# Antibody Fv substitutions against a Collinsella TIGR04076 family protein

Target, a TIGR04076 family protein from Collinsella: MRVSCVDQLGACRCHHGHKPGDVFDFDRDRGKMCAMACHVGFPYIDILRYGGTVPGNEPGTAKFCCPEVDTLNVWLAEIVDE

Starting Fv, with heavy (HC) and light (LC) chains each numbered sequentially: VH: QVQLQQSGAELARPGASVKLSCKASGYTSNIFEMQWLKQRPGQGLEWIGAINFLILLLKFTQKFKDKATLTADKSSTTAYMQLSSLASEDSAVYYCARYDLRDYLIDYWGQGTTLTVSS VL: QAVVTQESALTTSPGETVTLTCRSSTGAIKEGHIYNWVQEKPDHLFTGLIGGANDRVPGVPARFSGSLIGDKAALIITGAQTEDEAIYFCALRYEDHWVFGGGTKLTVL

Predicted structure:
């Protein structure tokens, strides 16, 4: 499961240091991601793991954002073949 | 060195549409957002909208939501803005500008495209 | 809608230090806020100057620097030169868009 930062919204720079273009393996790299992003991401990633679809997303994908007000990183989760 | 090259001047009649282009050249990543701005004579810069080159996410000022259509071609690193239902208030110079999403910099600007709408 | 306010015009002399300011209608501009400074020279020549954590765009002379002064962002030109005569725009990042100030016309005499 690949998770990529694809946008950053809000008035402030990300103090955690995440930036658009950052890519993580959600199963191996959770220690490298902001805990808030991981928390919000888990439900979406579980939907994809069990073969579900997220409304408004291409099959096998889901977009979500972190719950911060001043800096919202937009993440894209994708099923990847191994 | 990144350079932004905009399409040439346009002359149009009221009610017509035009499509402006902005090509980014030089060795650059796609980790940027292309901005579109409007400047009328004696006026400041008015932000129209933007397109993110990572996955083509769009953003618009409410004023331009029905006036402008933003698209892009990632393979040629070219952004496009189509302006519809042209009126005299659409006569302006239109700029593209690159926002580097990693460094938080509006670093490079196109040379501008002059649009004249006359009856 | 947020409004970004700048001085309409400033006059300086070669070799002097001049400070341009940028104010947000939504509150104080603080460390961590995203803002940029942009220069417009005659014939619609726009160049980026300052962004990030008050970082200069590559190629921008060292006499240009950014700072926070009180509740405002500031562009400081230390030792102004005649070629610095231009219009300077402040741009603030909001949720998903930019708001530009009206621009400050700097005259160097």
């Amino acid at each position: 499961m690949r998770v990529s930062c694809v946008d950053q919204l809000g008035a402030c720079r990300c103090h955690h240091g995440h930036k658009p273009g950052d890519v993580f393996d959600f199963d191996r790299d959770r220690g490298k991601m902001c805990a808030m992003a991981c928390h919000v991401g888990f439900p979406y990633i579980d939907i994809l793991r069990y073969g579900g679809t997220v409304p408004g997303n291409e099959p096998g994908t889901a977009k979500f954002c972190c719950p911060e007000v001043d800096t919202l990183n937009v993440w894209l989760a994708e099923i990847v073949d191994e | 060195q990144v350079q932004l090259q905009q399409s040439g001047a346009e002359l149009a009649r009221p009610g017509a549409s035009v499509k402006l282009s902005c090509k980014a050249s030089g060795y650059t990543s796609n980790i940027f957002e292309m901005q579109w701005l409007k400047q009328r004579p004696g006026q400041g810069l008015e932000w129209i909208g933007a397109i993110n080159f990572l996955i083509l996410l769009l953003k618009f000022t409410q004023k331009f939501k029905d006036k402008a259509t933003l698209t892009a071609d990632k393979s040629s690193t070219t952004a496009y803005m189509q302006l519809s239902s042209l009126a005299s208030e659409d006569s302006a110079v239109y700029y593209c500008a690159r926002y580097d999403l990693r460094d938080y910099l509006i670093d490079y600007w196109g040379q501008g495209t002059t649009l004249t709408v006359s009856s | 809608q947020a409004v970004v306010t700048q001085e309409s015009a400033l006059t300086t002399s070669p070799g002097e230090t001049v400070t341009l300011t940028c104010r947000s209608s939504t509150g104080a501009i603080k460390e961590g806020h995203i803002y940029n400074w942009v220069q417009e020279k005659p014939d619609h020549l726009f160049t980026g100057l300052i962004g990030g954590a008050n970082d200069r765009v590559p190629g921008v002379p060292a006499r240009f620097s950014g700072s926070l002064i009180g509740d405002k962002a500031a562009l400081i030109i230390t030792g102004a030169q005649t070629e610095d005569e231009a219009i300077y725009f402040c741009a603030l990042r909001y949720e998903d868009h930019w708001v530009f100030g009206g621009g400050t016309k700097l005259t160097v005499l």

Nothing here was measured: the structures are predictions, and every binding outcome was inferred from them.

## HC E33A+K59S

HC E33A+K59S scored level with the starting design, which remained the reference. E33A removed a negative charge near target D7, while K59S removed a salt bridge to it. Relieved repulsion may have offset lost attraction.

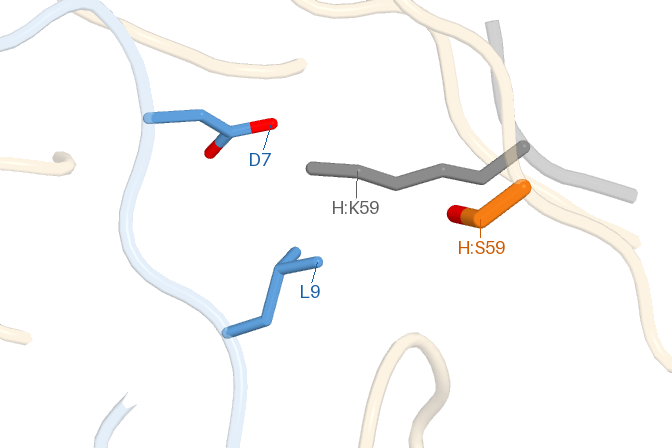
HC K59S near target D7 and L9, with the old side chain gray, the new one orange and the target blue. Here and below, any dashes link polar atoms that lie close in one sampled model; the description keeps to bonds found in a majority of the models.

## LC E31D

LC E31D left predicted affinity essentially unchanged and was not kept. The shorter aspartate gave up the CDR-L1 salt bridge to target R13, suggesting that this pairing contributed little.

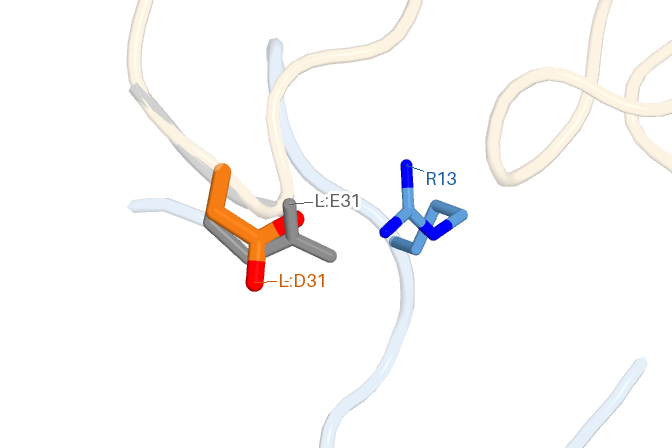
LC E31D beside target R13.

## HC L54Y

The calculation had no preference for HC L54Y, so leucine stayed. In CDR-H2, leucine lay against target V6 and P20, and tyrosine against V6 and G21. The larger ring apparently just traded one contact for another.

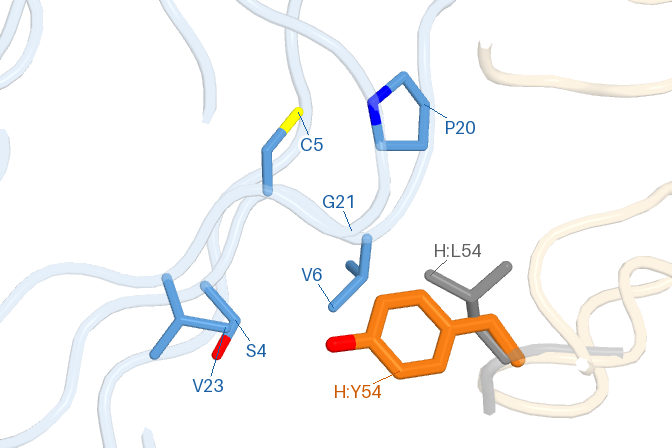
HC L54Y with target V6, P20 and G21.

## HC F53M+R102K

HC F53M+R102K was predicted to bind worse and was dropped. Neither residue at 53 engaged the target consistently. In CDR-H3, R102 had hydrogen-bonded to target K19 and the P20 backbone and formed a salt bridge with D22, whereas lysine only grazed K19 and P20. Positive charge without arginine's reach and branched tip was probably insufficient.

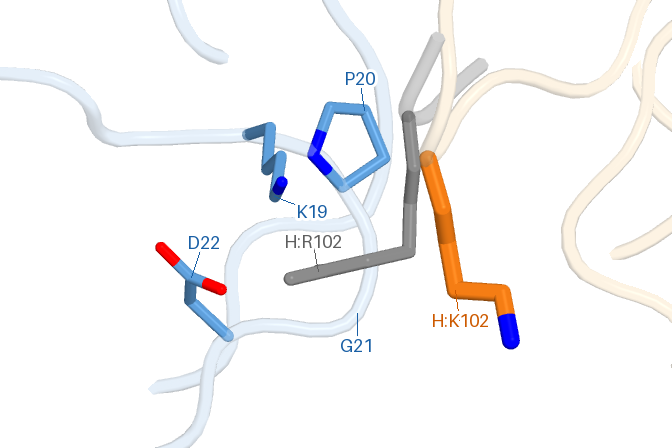
HC R102K with target K19, P20 and D22.

## LC H33L+Y94R

LC H33L+Y94R scored about the same as the reference and was set aside. Leucine kept histidine's contact with target A11 but lost C12 and a backbone hydrogen bond to R13. Position 94 stayed peripheral with either residue.

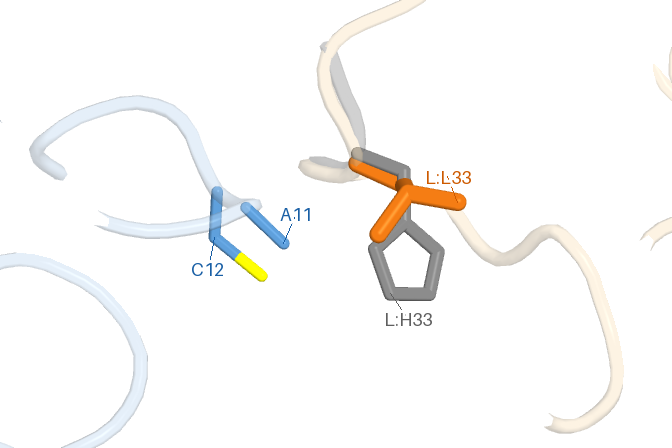
LC H33L with target A11 and C12.

## HC Y104R + LC I34L

Predicted affinity decreased with HC Y104R + LC I34L, and neither was kept. L34 preserved isoleucine's contacts with target A11, C12 and R13. R104 lost tyrosine's hydrogen bonds to target Q8 and the C14 backbone and put positive charge near R13 and K19, making it the likelier cause.

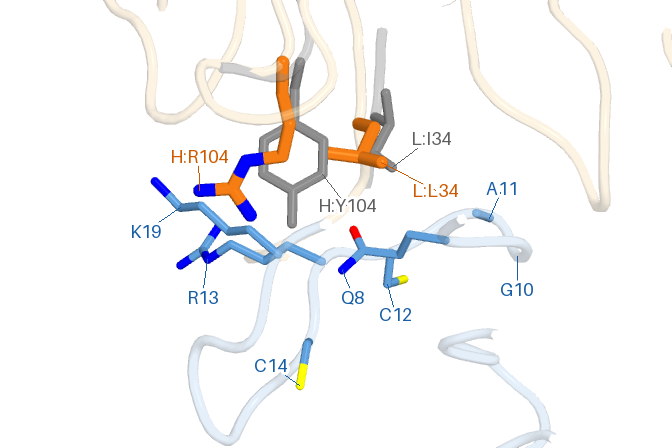
HC Y104R and LC I34L around target Q8, A11, C12, R13 and K19.

## LC G32N+E95Q

By the model, LC G32N+E95Q was about as likely to bind as the reference, which stood. Both positions kept their backbone hydrogen bonds, 32 to target R13 and 95 to G10, as such bonds need no particular side chain. Asparagine added contact with C12 without evident benefit.

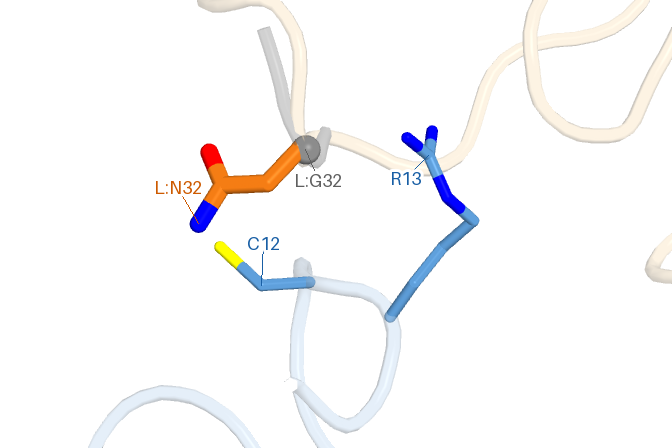
LC G32N with target C12 and R13.

## LC G32I+G52P

LC G32I+G52P made no appreciable difference to predicted affinity and was not adopted. Isoleucine added contact with target C12 and R13, while proline in CDR-L2 rested against R13 in place of a backbone hydrogen bond. Extra nonpolar bulk here seemed merely tolerated.

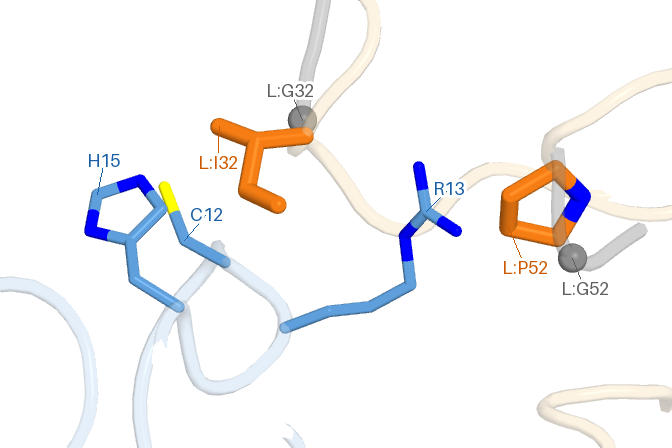
LC G32I+G52P with target C12, R13 and H15.

## HC L57H + LC G32R

HC L57H + LC G32R was predicted to bind better and became the reference. Leucine had only leaned on target D7, but histidine hydrogen-bonded to D7 and K63. R32 kept glycine's backbone bond, contacted target C12 and H15, and added hydrogen bonds to T71 and the R13 backbone. Both plausibly suited these polar surroundings, though their contributions were not separated.

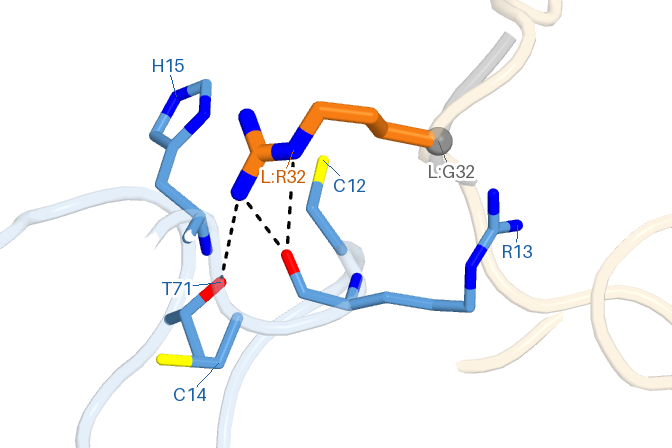
LC G32R with target C12, R13, H15 and T71.

## LC D96M

LC D96M scored above the reference and was carried forward. Aspartate in CDR-L3 had hardly reached target L9, while methionine settled against it and formed a backbone-to-backbone hydrogen bond. A nonpolar side chain likely suited that leucine better than a charge did. LC R32 also gained a salt bridge to target E68.

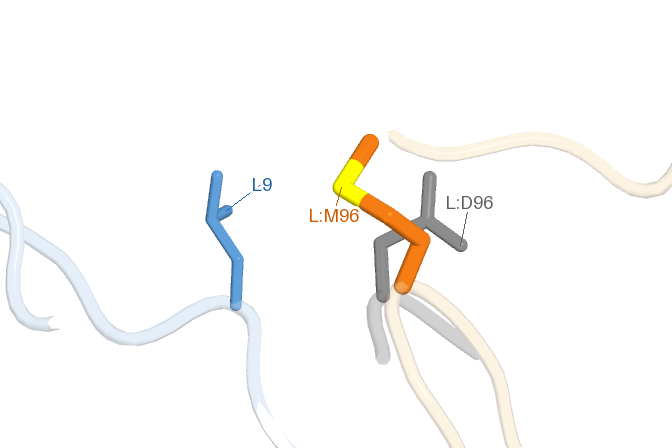
LC D96M beside target L9.

## LC R32S+I34V

The calculation disfavored LC R32S+I34V, so both were discarded. Serine retained the C12 contact and backbone-to-backbone bond with target R13 but lost H15, E68 and T71. Valine kept its backbone bond to target A11 but no longer nestled against it. Either shortening could have contributed.

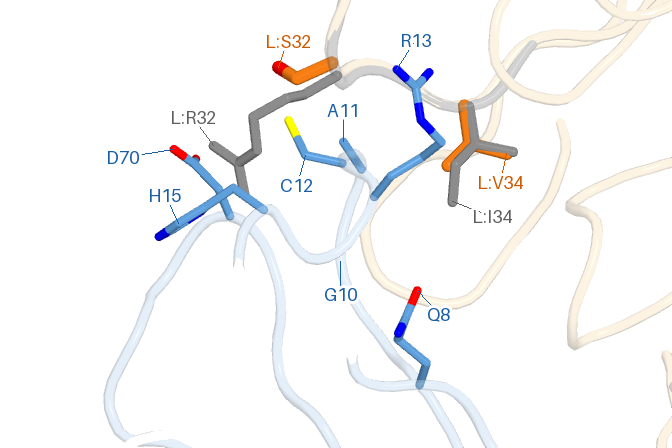
LC R32S+I34V with target A11, C12, R13 and H15.

## HC I55S + LC R93K

Predicted affinity increased with HC I55S + LC R93K, the next reference. Serine contacted target V6 as isoleucine had, and neighboring HC L54 regained P20. R93 had hydrogen-bonded to the target Q8 backbone, whereas lysine reached the backbones of Q8, L9 and G10. Its compact ammonium group may fit better among that loop's carbonyls, although it was not tested alone.

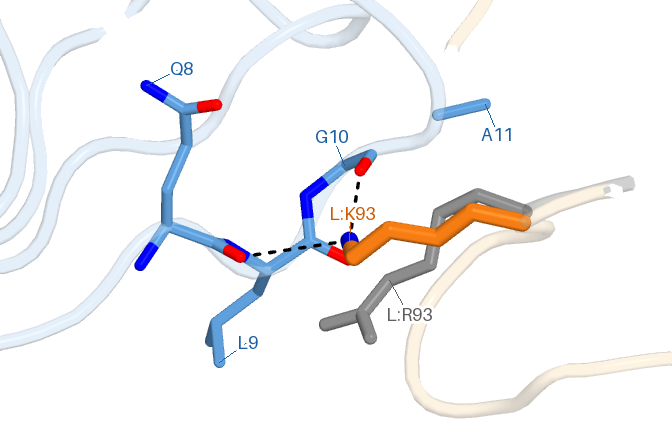
LC R93K with target Q8, L9 and G10.

## HC K59R + LC I34P

HC K59R + LC I34P was predicted to bind far worse and was rejected. R59 kept the salt bridge to target D7 and added contacts with Q8 and L9. P34 lost the backbone bond to target A11 and the contacts with C12 and R13. Proline has no backbone NH and restricts loop shape, so it was the stronger suspect.

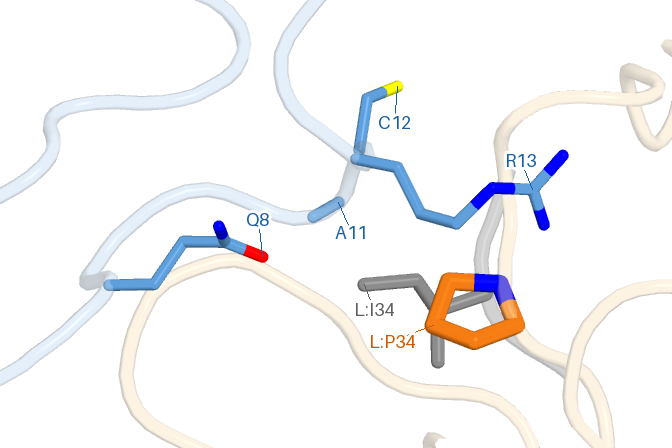
LC I34P with target A11, C12 and R13.

## HC R102H + LC R32S

HC R102H + LC R32S scored far below the reference, and both arginines stayed. H102 still touched target K19 but lost its hydrogen bonds and the D22 salt bridge. S32 again lost target H15, E68 and T71. The size of the drop probably reflected weakening two separate polar networks at once.

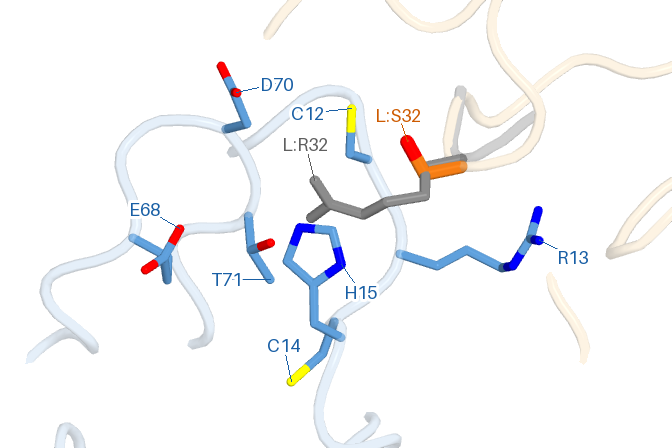
LC R32S with target R13, H15, E68 and T71.

## HC K59L + LC A53S

By the model, HC K59L + LC A53S was much less likely to bind, and it was dropped. L59 exchanged the target D7 salt bridge for contact with L9, while S53 gained a hydrogen bond to target R13, which alanine had only brushed. LC K93 and M96 both lost their bonds to the L9 backbone.

Removing K59 had been tolerated earlier alongside HC E33A, so the lost salt bridge need not be the whole explanation. Here E33 remained near D7 without that counter-charge, and CDR-L3 was disturbed, either of which may have mattered.

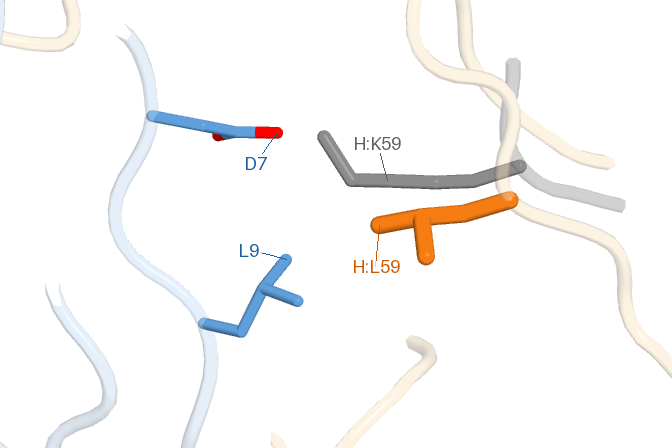
HC K59L with target D7 and L9.

## HC S55W + LC I34R

HC S55W + LC I34R was strongly disfavored by the calculation and was not kept. Tryptophan extended beyond target V6 to D7, K63 and V74, but HC H57 lost its hydrogen bonds to D7 and K63. R34 kept the A11 backbone bond and reached the backbones of target Q8, L9 and G10, while LC K93 lost Q8. Both larger residues seemingly competed with neighbors already using those sites.

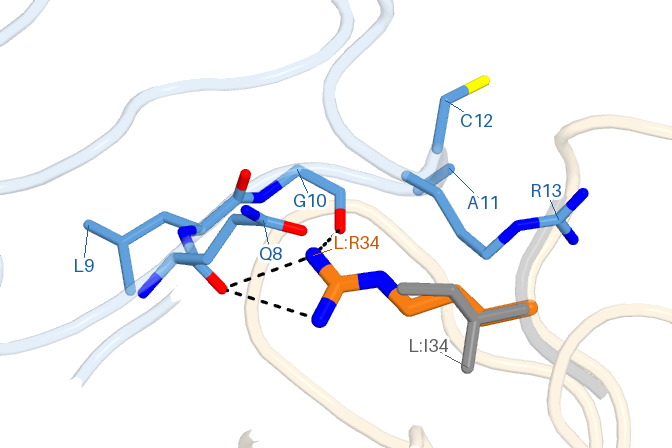
LC I34R with target Q8, L9, G10 and A11.

## The resulting design and the target's preferences

The best design carried HC I55S+L57H and LC G32R+R93K+D96M, and was predicted to bind far better than the start.

Final sequence: VH: QVQLQQSGAELARPGASVKLSCKASGYTSNIFEMQWLKQRPGQGLEWIGAINFLSLHLKFTQKFKDKATLTADKSSTTAYMQLSSLASEDSAVYYCARYDLRDYLIDYWGQGTTLTVSS VL: QAVVTQESALTTSPGETVTLTCRSSTGAIKERHIYNWVQEKPDHLFTGLIGGANDRVPGVPARFSGSLIGDKAALIITGAQTEDEAIYFCALKYEMHWVFGGGTKLTVL

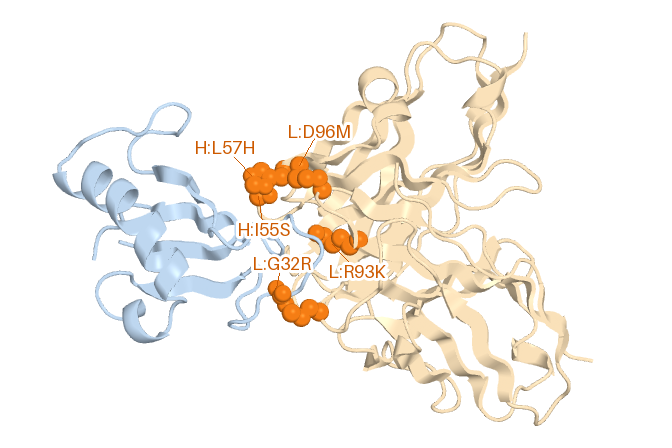
The final complex, with the target pale blue, the Fv pale orange and the substituted side chains as orange spheres.

Along the target's Q8 to R13 stretch, the predictions favored lysine at LC 93 for backbone hydrogen bonds, nonpolar methionine at LC 96 against L9, and isoleucine at LC 34 against A11, C12 and R13. They also favored designs with arginine at LC 32, reaching H15, E68 and T71, and at HC 102, spanning K19, P20 and D22. Around target D7, the favored combination was a small HC S55, a hydrogen-bonding H57 and a positive K59, with neutral, aromatic HC Y104 lying over Q8 and R13.

The predictions argued against shortening either arginine, putting proline at LC 34, placing positive charge at HC 104, or adding bulk that displaces a neighbor's hydrogen bonds. Only LC D96M improved the prediction as a lone substitution, so the other preferences rest on paired changes and their modelled contacts.